Mutational analysis of a nanobody against a bacterial bleomycin resistance protein

This site on the bleomycin resistance protein asks a binder to satisfy nonpolar and charged groups at once. Its strands and loops expose aromatic rings among both acidic and basic side chains, so covering the rings risks burying a charge without a partner. All structures and binding outcomes described here come from computation, and none has been measured.

Target sequence: MNASRMNPILPVSDLPHVVAVLTSILGRRATFVDGERWAQFDLGGGRLALAAGGAAEDGPALAVKVSRLDATVARLRADGYRVGDTGRGPHERSATVTVDGATGWSVVLYEPLEP

Starting nanobody sequence: QVQLQESGGGLVQAGGSLRLSCAASGSISSVNLMGWYRQAPGKEREFVAGITTDGIALYADSVKGRFTISRDNAKNTVYLQMNSLKPEDTAVYYCAVVRVDLLYGGYLLDESDAYWGQGTQVTVSS

Backbone model:
């Protein structure tokens, strides 16, 4: 199976407030909070990230962990979908798929780097 | 292959302190976090604290300010100093090596292929 995890990433302007609201709604504390810039929640196998500050500038995303990034990108392009250039971060390679340009969110495919 | 050995658990009164240690044998990649999860009876295993190879510490909200994680990279060993212990901290504590995905400058823990120790019991009496 190529895809192994979906991770919604939601931009927020006031991280402590949103963490408090979600804690109340979910009845569960954040898995961790990193300053006022990032938080992770886990519930029932689902994972949600909240991004604030500079991290929020990339907008809403559904981050999908894949094992075969280059093949997936090639297939999407062959089928006519817009996929940006493959980038490299410290832990993963990634590419952004434009799904709905009008709503401003995207799918970010990422493949972990082997050490 | 990574093998993990925990030590330092035990019985302590509420308000007390314990220090856990975990030594890893084998190579720990820069894409991993080494740290601690815990599991109380009848509950899911939950993240407690972890530290990256370059020293970034992450804490569960429930332990932040009371627990401190540190790492000796030369010995591949992490330490968890647990202060102001509460009965709710009672659990089996597992050392773990877990993949960290870095997206949008944030951390996503991925336990799918984690290495786990055998666990050490911490019991906090009221």
């Amino acid at each position: 199976m190529n895809a192994s995890r979906m991770n919604p990433i939601l931009p927020v302007s006031d991280l402590p407030h949103v963490v408090a609201v979600l804690t109340s709604i979910l009845g569960r504390r954040a898995t961790f909070v990193d300053g006022e810039r990032w938080a992770q929640f886990d519930l029932g196998g689902g994972r949600l990230a909240l991004a604030a500050g500079g991290a929020a500038e990339d907008g809403p995303a559904l981050a999908v962990k894949v094992s075969r990034l280059d093949a997936t990108v090639a297939r999407l392009r062959a089928d006519g979908y817009r996929v940006g250039d493959t980038g490299r971060g410290p832990h993963e390679r990634s590419a952004t798929v434009t799904v709905d340009g009008a709503t401003g969110w995207s799918v970010v495919l990422y493949e972990p780097l082997e050490p | 292959q990574v093998q993990l050995q925990e030590s330092g658990g035990g019985l302590v009164q509420a308000g007390g302190s314990l220090r856990l240690s975990c030594a890893a044998s084998g190579s720990i990649s820069s894409v991993n976090l080494m740290g601690w999860y815990r599991q109380a009876p009848g509950k899911e295993r939950e993240f407690v604290a972890g530290i990256t190879t370059d020293g970034i510490a992450l804490y569960a909200d429930s332990v932040k300010g009371r627990f401190t994680i540190s790492r000796d990279n030369a010995k591949n060993t992490v330490y968890l100093q647990m202060n102001s212990l509460k009965p709710e901290d009672t659990a089996v504590y597992y050392c773990a090596v877990v993949r960290v995905d870095l997206l949008y400058g944030g951390y996503l823990l991925d336990e799918s292929d984690a290495y786990w120790g055998q666990g050490t019991q911490v019991t906090v009496s009221s």

Residues are numbered sequentially along each chain, without an antibody numbering scheme. Most of the starting interface comes from the nanobody's third binding loop, CDR3. A script chooses the mutations, always in the binder, and applies them to the best design so far, called the current lead.

Asp110Gly: a much worse predicted binder than the starting design. In CDR3, Asp110 forms salt bridges with the target's Arg5 and Lys65. Glycine removes the charge and loosens the backbone, either of which could explain why the variant cannot be placed reliably on the target.

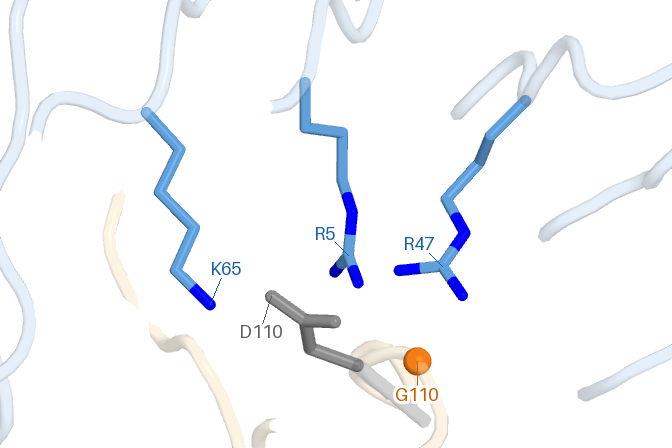
Asp110Gly near target Arg5, Arg47 and Lys65, with the old side chain gray, the new one orange and target residues blue. The close-ups each come from a single predicted structure, whose polar contacts are dashed; the description keeps to bonds found in a majority of the models.

Against this target, the variant with Leu58Phe, Arg99Gln and Leu109Trp is predicted to bind far worse than the current lead. Leu58 in CDR2 and Leu109 in CDR3 both rest against the target's Phe32, while Arg99 hydrogen-bonds to the target backbone at His91 and Leu113. Larger rings may crowd Phe32, but no dependable complex emerges to show this.

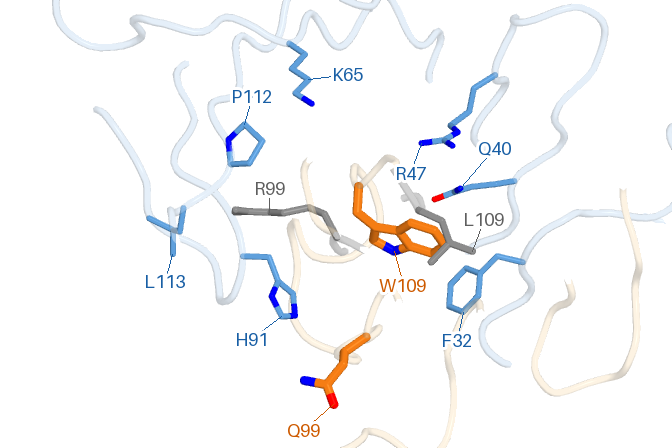
Leu109Trp and Arg99Gln with target Phe32, Arg47, His91 and Leu113.

The computed outcome of Tyr59Trp, Arg99Ser and Leu103Phe is a loss of binding. Tyr59 in CDR2 only grazes the target's Phe32 and Val33, whereas Leu103 in CDR3 lies against its Tyr110. Serine is probably too short to keep the hydrogen bonds of Arg99, although the new binding geometry is uncertain.

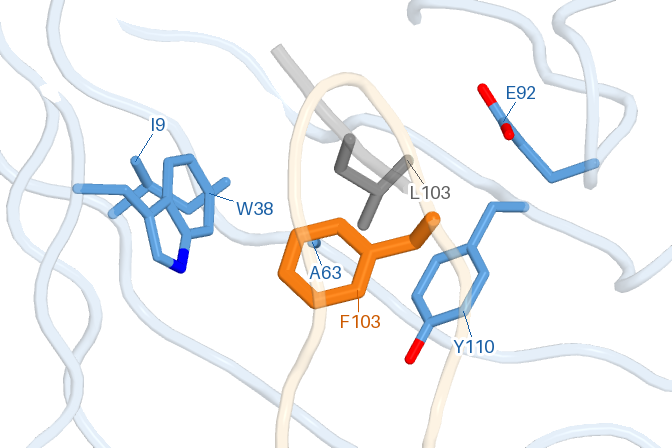
Leu103Phe with target Ile9, Trp38, Glu92 and Tyr110.

In terms of predicted binding, Tyr59Ala, Leu108Lys and Asp110Gly make the nanobody far inferior to the current lead. Leu108 in CDR3 touches the target's Asn7, Trp38 and Arg47. Adding a positive charge there while deleting the nearby aspartate plausibly repels this basic patch. The variant finds no convincing placement.

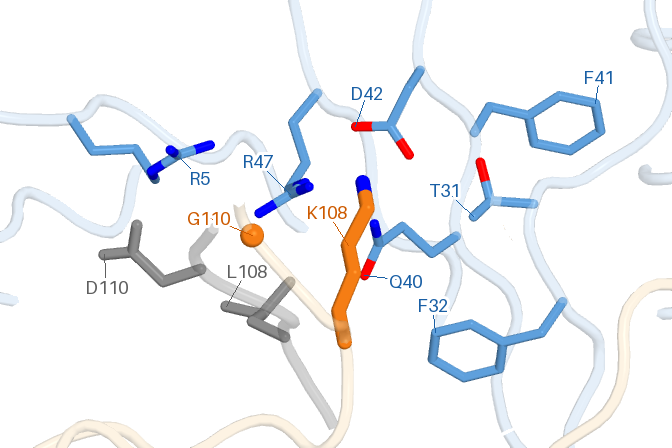
Leu108Lys and Asp110Gly laid onto the current lead's pose, with target Arg5, Phe32, Gln40 and Arg47.

Asp110His: a far worse binder in the model, with no well-defined complex. Histidine does not loosen the backbone as glycine does, yet it fares similarly. The shared cause is therefore likely to be loss of the carboxylate that pairs with the target's Arg5 and Lys65.

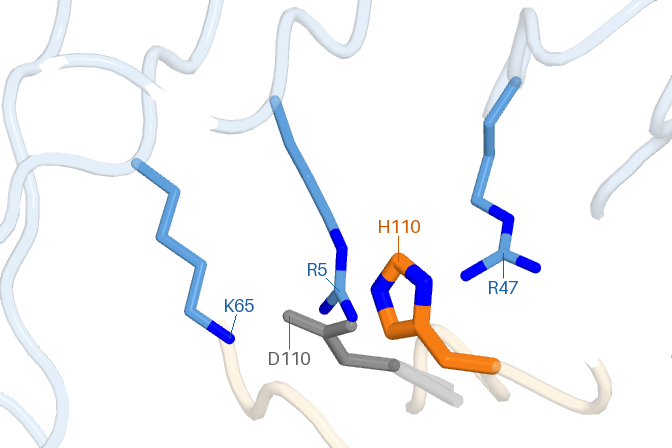
Asp110His with target Arg5, Arg47 and Lys65.

The CDR3 variant with Val100Gln, Asp101Tyr and Tyr104Arg is predicted to bind better than the current lead, and all three mutations are carried forward. Tyr101 gives up a salt bridge to the target's Lys65, but removes a negative charge beside its Glu92 and lies against its His91, Glu92, Tyr110 and Pro112. Arg104 keeps most of the old tyrosine's packing and adds hydrogen bonds to the target's Ser106 and the backbone of its Asp58 and Gly59. Gln100 loses valine's close contact with target His91, which suggests that the gain arises at the other two positions.

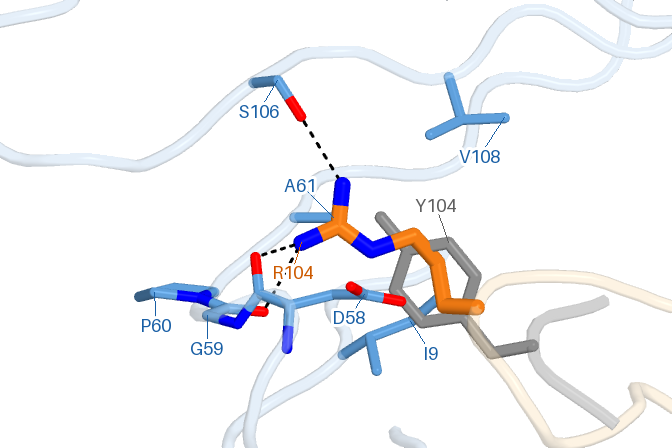
Tyr104Arg with target Ile9, Asp58, Gly59 and Ser106.

The predicted outcome of Ser29Tyr, Leu109Phe and Asp110Glu is a large loss of binding. In CDR1, Tyr29 trades a hydrogen bond to the target's His91 for packing. Phe109 stays against target Phe32 but loses its backbone hydrogen bond to target Arg47, and the binder's Leu108 leaves target Tyr110. Glu110 pairs with the target's Arg5, Arg47 and Lys65, so preserving salt bridges is apparently not enough.

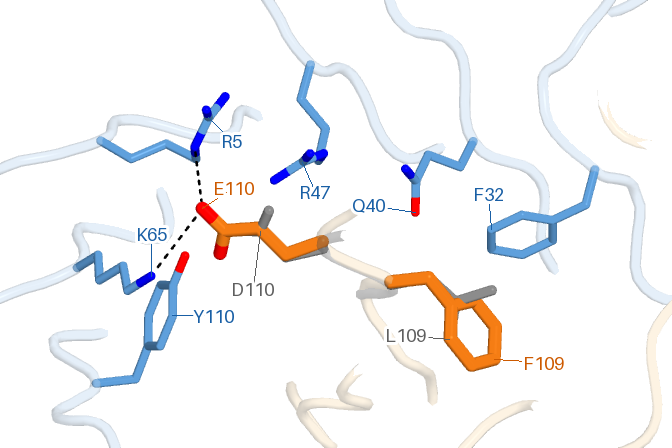
Asp110Glu and Leu109Phe with target Arg5, Phe32, Arg47 and Lys65.

Gly105Met, Tyr107Arg and Leu109Arg are expected to leave binding far weaker than in the current lead. In CDR3, Tyr107 and Leu109 cover the target's Phe32, Tyr107 also hydrogen-bonds to its Asp34, and Gly105 skims its Arg37 and Trp38. The new arrangement is unresolved, but arginines would probably cover Phe32 poorly and bring positive charge near target Arg47.

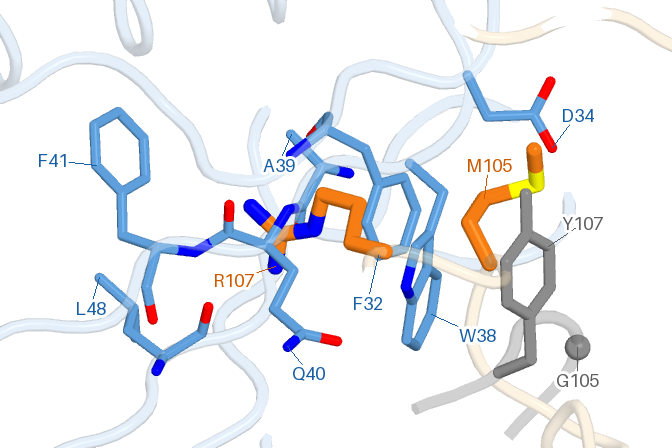
Tyr107Arg and Gly105Met laid onto the current lead's pose, with target Phe32, Asp34 and Trp38.

Ser29Tyr, Leu102Val and Leu109Asp: a much worse predicted binder. Val102 keeps leucine's contacts with the target's Pro90 and Glu92, while Tyr29 again forfeits the hydrogen bond to its His91. Asp109 gains a salt bridge with target Arg47 but loses its backbone hydrogen bonds and its contact with target Phe32, and the binder's Tyr107 lets go of target Asp34. The added ion pair seems a poor exchange for these interactions.

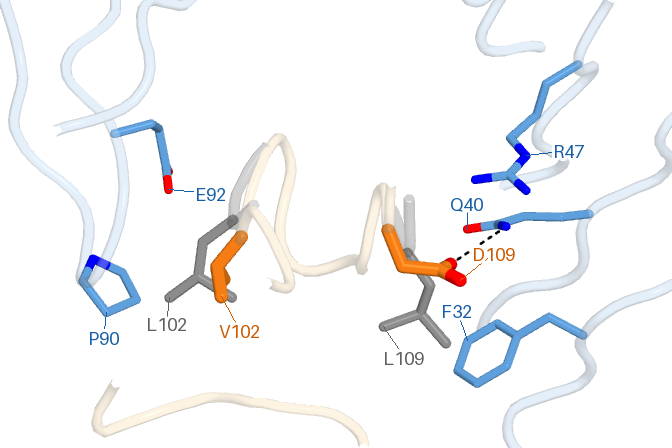
Leu109Asp and Leu102Val with target Phe32, Arg47, Pro90 and Glu92.

The Ser29Gln variant is modelled to bind about as well as the current lead, and is not kept. Glutamine preserves the hydrogen bond to the target's His91 and adds some packing against it, suggesting that this CDR1 position accepts a longer polar side chain without benefiting from it.

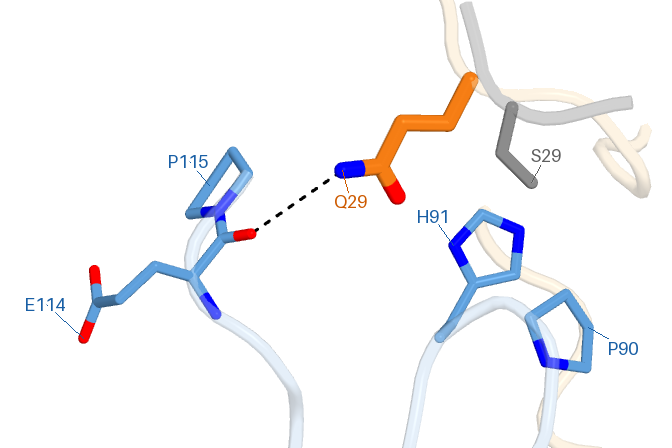
Ser29Gln with target Pro90, His91, Glu114 and Pro115.

The outcome of Leu108Tyr, Leu109Ser and Asp110Gln is a steep loss of predicted binding. In the current lead, these residues meet the target's Asn7, Tyr110 and Phe32 and form salt bridges with its Arg47 and Lys65. Removing both nonpolar surface and negative charge may be why the variant has no credible docked position.

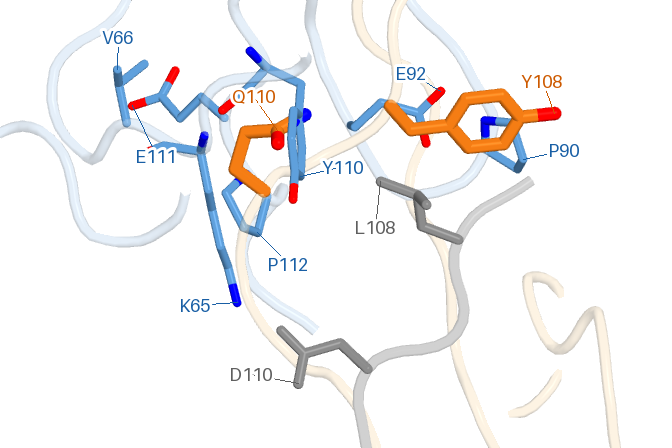
Asp110Gln and Leu108Tyr laid onto the current lead's pose, with target Lys65, Glu92 and Tyr110.

In computed binding, Gln100Ile, Tyr101Val and Arg104Tyr make the nanobody inferior to the current lead. Ile100 only brushes the target's His91, and Val101 no longer reaches it. Tyr104 regains contact with target Trp38 but lacks arginine's hydrogen bonds to target Asp58, Gly59 and Ser106, a plausible source of the decline.

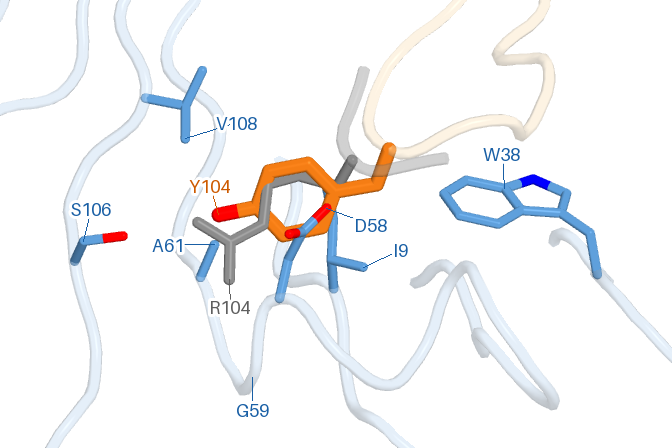
Arg104Tyr with target Trp38, Asp58, Gly59 and Ser106.

Val31Tyr, Tyr101Val and Arg104Tyr: a far worse binder by prediction. Val31 in CDR1 touches the target's Pro90 and makes a backbone hydrogen bond to its His91. The two CDR3 mutations recur from the previous design and may again be costly, but without a trustworthy complex the contacts cannot explain the larger drop.

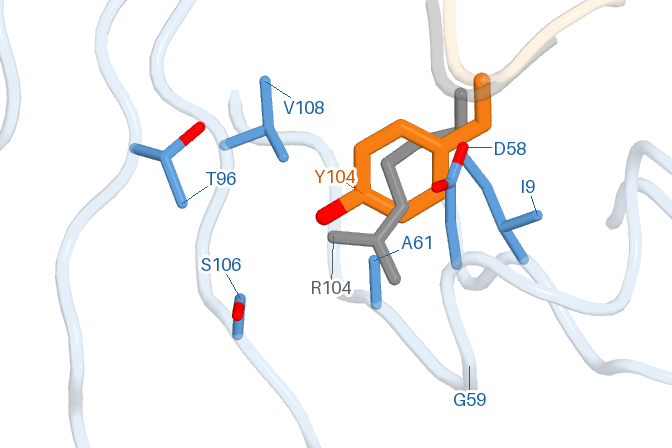
Arg104Tyr with target Ile9, Asp58, Thr96 and Ser106.

The variant with Leu103Phe, Leu109Pro and Tyr115Trp is predicted to bind much less well than the current lead. The binder's Leu103 and Tyr115 sit against the target's Tyr110 and Pro115, respectively. Proline lacks an amide hydrogen and could disrupt the backbone hydrogen bonds from position 109 to target Gln40 and Arg47, though the model settles on no clear structure for the complex.

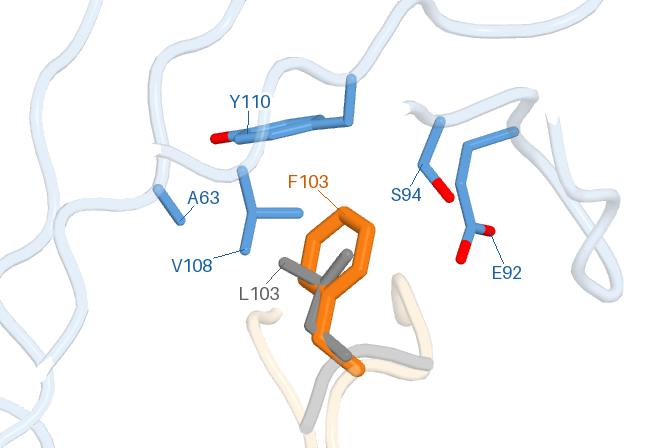
Leu103Phe with target Ala63, Glu92, Val108 and Tyr110.

The computed outcome of Gln100Ile alone is a gain in binding, and this design becomes the current lead. Isoleucine settles against the target's His91, which glutamine hardly reaches, so nonpolar contact with the ring probably helps. The binder's Val31 also shifts from target Pro90 and His91 to Leu113 and Pro115. The earlier loss in a design containing Ile100 can now be traced to the accompanying pair, Tyr101Val and Arg104Tyr.

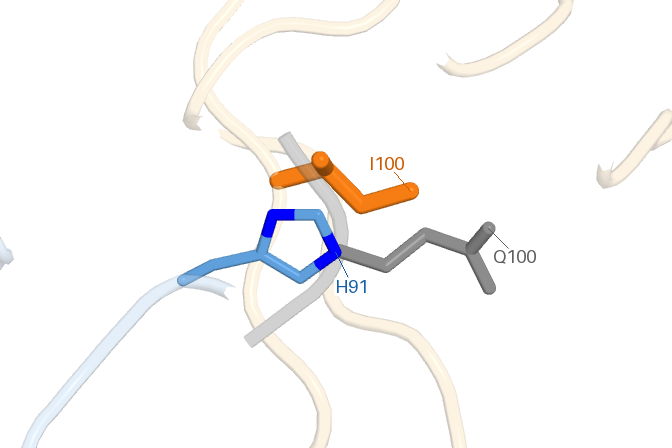
Gln100Ile with target His91.

In terms of predicted binding, Val31Tyr, Asn32Arg and Ile56His make the nanobody superior to the current lead, and all three are kept. In CDR2, His56 hydrogen-bonds to the target's Asp34, where isoleucine has no stable contact. In CDR1, Tyr31 meets target His91 and Glu114, while Arg32 only just reaches target Pro115. The framework gains a salt bridge from Asp61 to target Arg29 and loses one from Glu44 to target Arg28. His56 and Tyr31 look the likeliest contributors, but neither is tested alone.

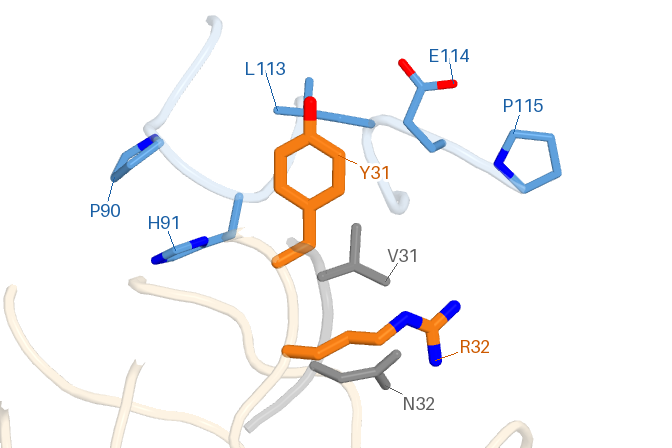
Val31Tyr and Asn32Arg with target His91, Glu114 and Pro115.

Tyr31Lys, Gly105Trp and Leu108Trp: a much worse modelled binder. Lys31 hydrogen-bonds to the target backbone at Pro90. Trp105 touches target Ala55 but loses glycine's backbone hydrogen bond to target Arg37, and Trp108 leaves the target's Tyr110 for its Ile9, Trp38, Arg47 and Ala49. Contacts remain plentiful and do not readily explain the loss, although the bulky rings may strain CDR3.

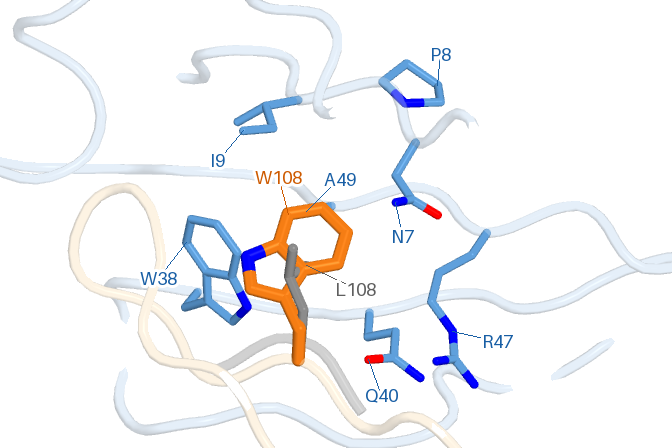
Leu108Trp with target Asn7, Ile9, Trp38 and Arg47.

The Tyr101Leu variant is predicted to be about as good a binder as the current lead, and is not adopted. Leucine meets the same target residues as tyrosine, Glu92, Tyr110 and Pro112, although the binder's Arg104 loses contact with target Trp38 and Ser106. Position 101 thus seems to work through uncharged bulk, without requiring an aromatic ring.

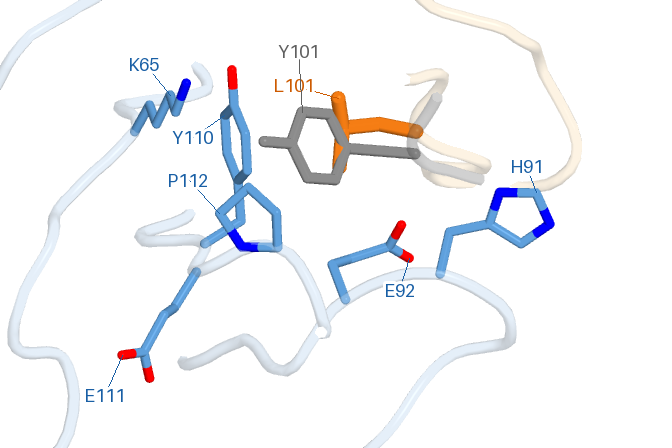
Tyr101Leu with target Glu92, Tyr110 and Pro112.

The best design overall carries Val31Tyr, Asn32Arg, Ile56His, Val100Ile, Asp101Tyr and Tyr104Arg. It is predicted to bind far better than the starting nanobody, and its interface is modelled with confidence.

Final sequence: QVQLQESGGGLVQAGGSLRLSCAASGSISSYRLMGWYRQAPGKEREFVAGITTDGHALYADSVKGRFTISRDNAKNTVYLQMNSLKPEDTAVYYCAVVRIYLLRGGYLLDESDAYWGQGTQVTVSS

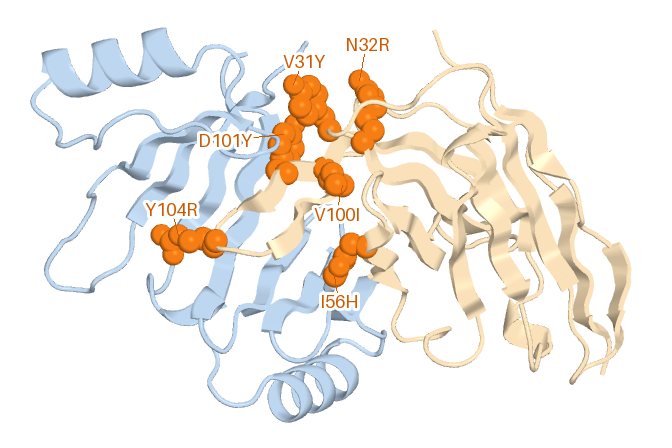
The final complex, with the target pale blue, the binder pale orange and the side chains that differ from the start as orange spheres.

The predictions favor a binder whose CDR3 carries the interface. They prefer Asp110 and retain Glu111 opposite the target's Lys65 and Arg47, next to Leu108 and Leu109, the latter covering target Phe32. They favor isoleucine over glutamine at position 100 and accept either tyrosine or leucine at 101. Arg104 reaching target Asp58 and Ser106, His56 facing target Asp34, and Tyr31 beside target His91 are also favored, though only as parts of combined changes. The clearest thing to avoid is removing the negative charge at position 110. Every design that replaces Gly105, Leu108 or Leu109 is also predicted to bind far worse, always alongside other mutations, so the safer course is to keep bulky rings, new charges and proline out of those positions and preserve the loop's backbone hydrogen bonds.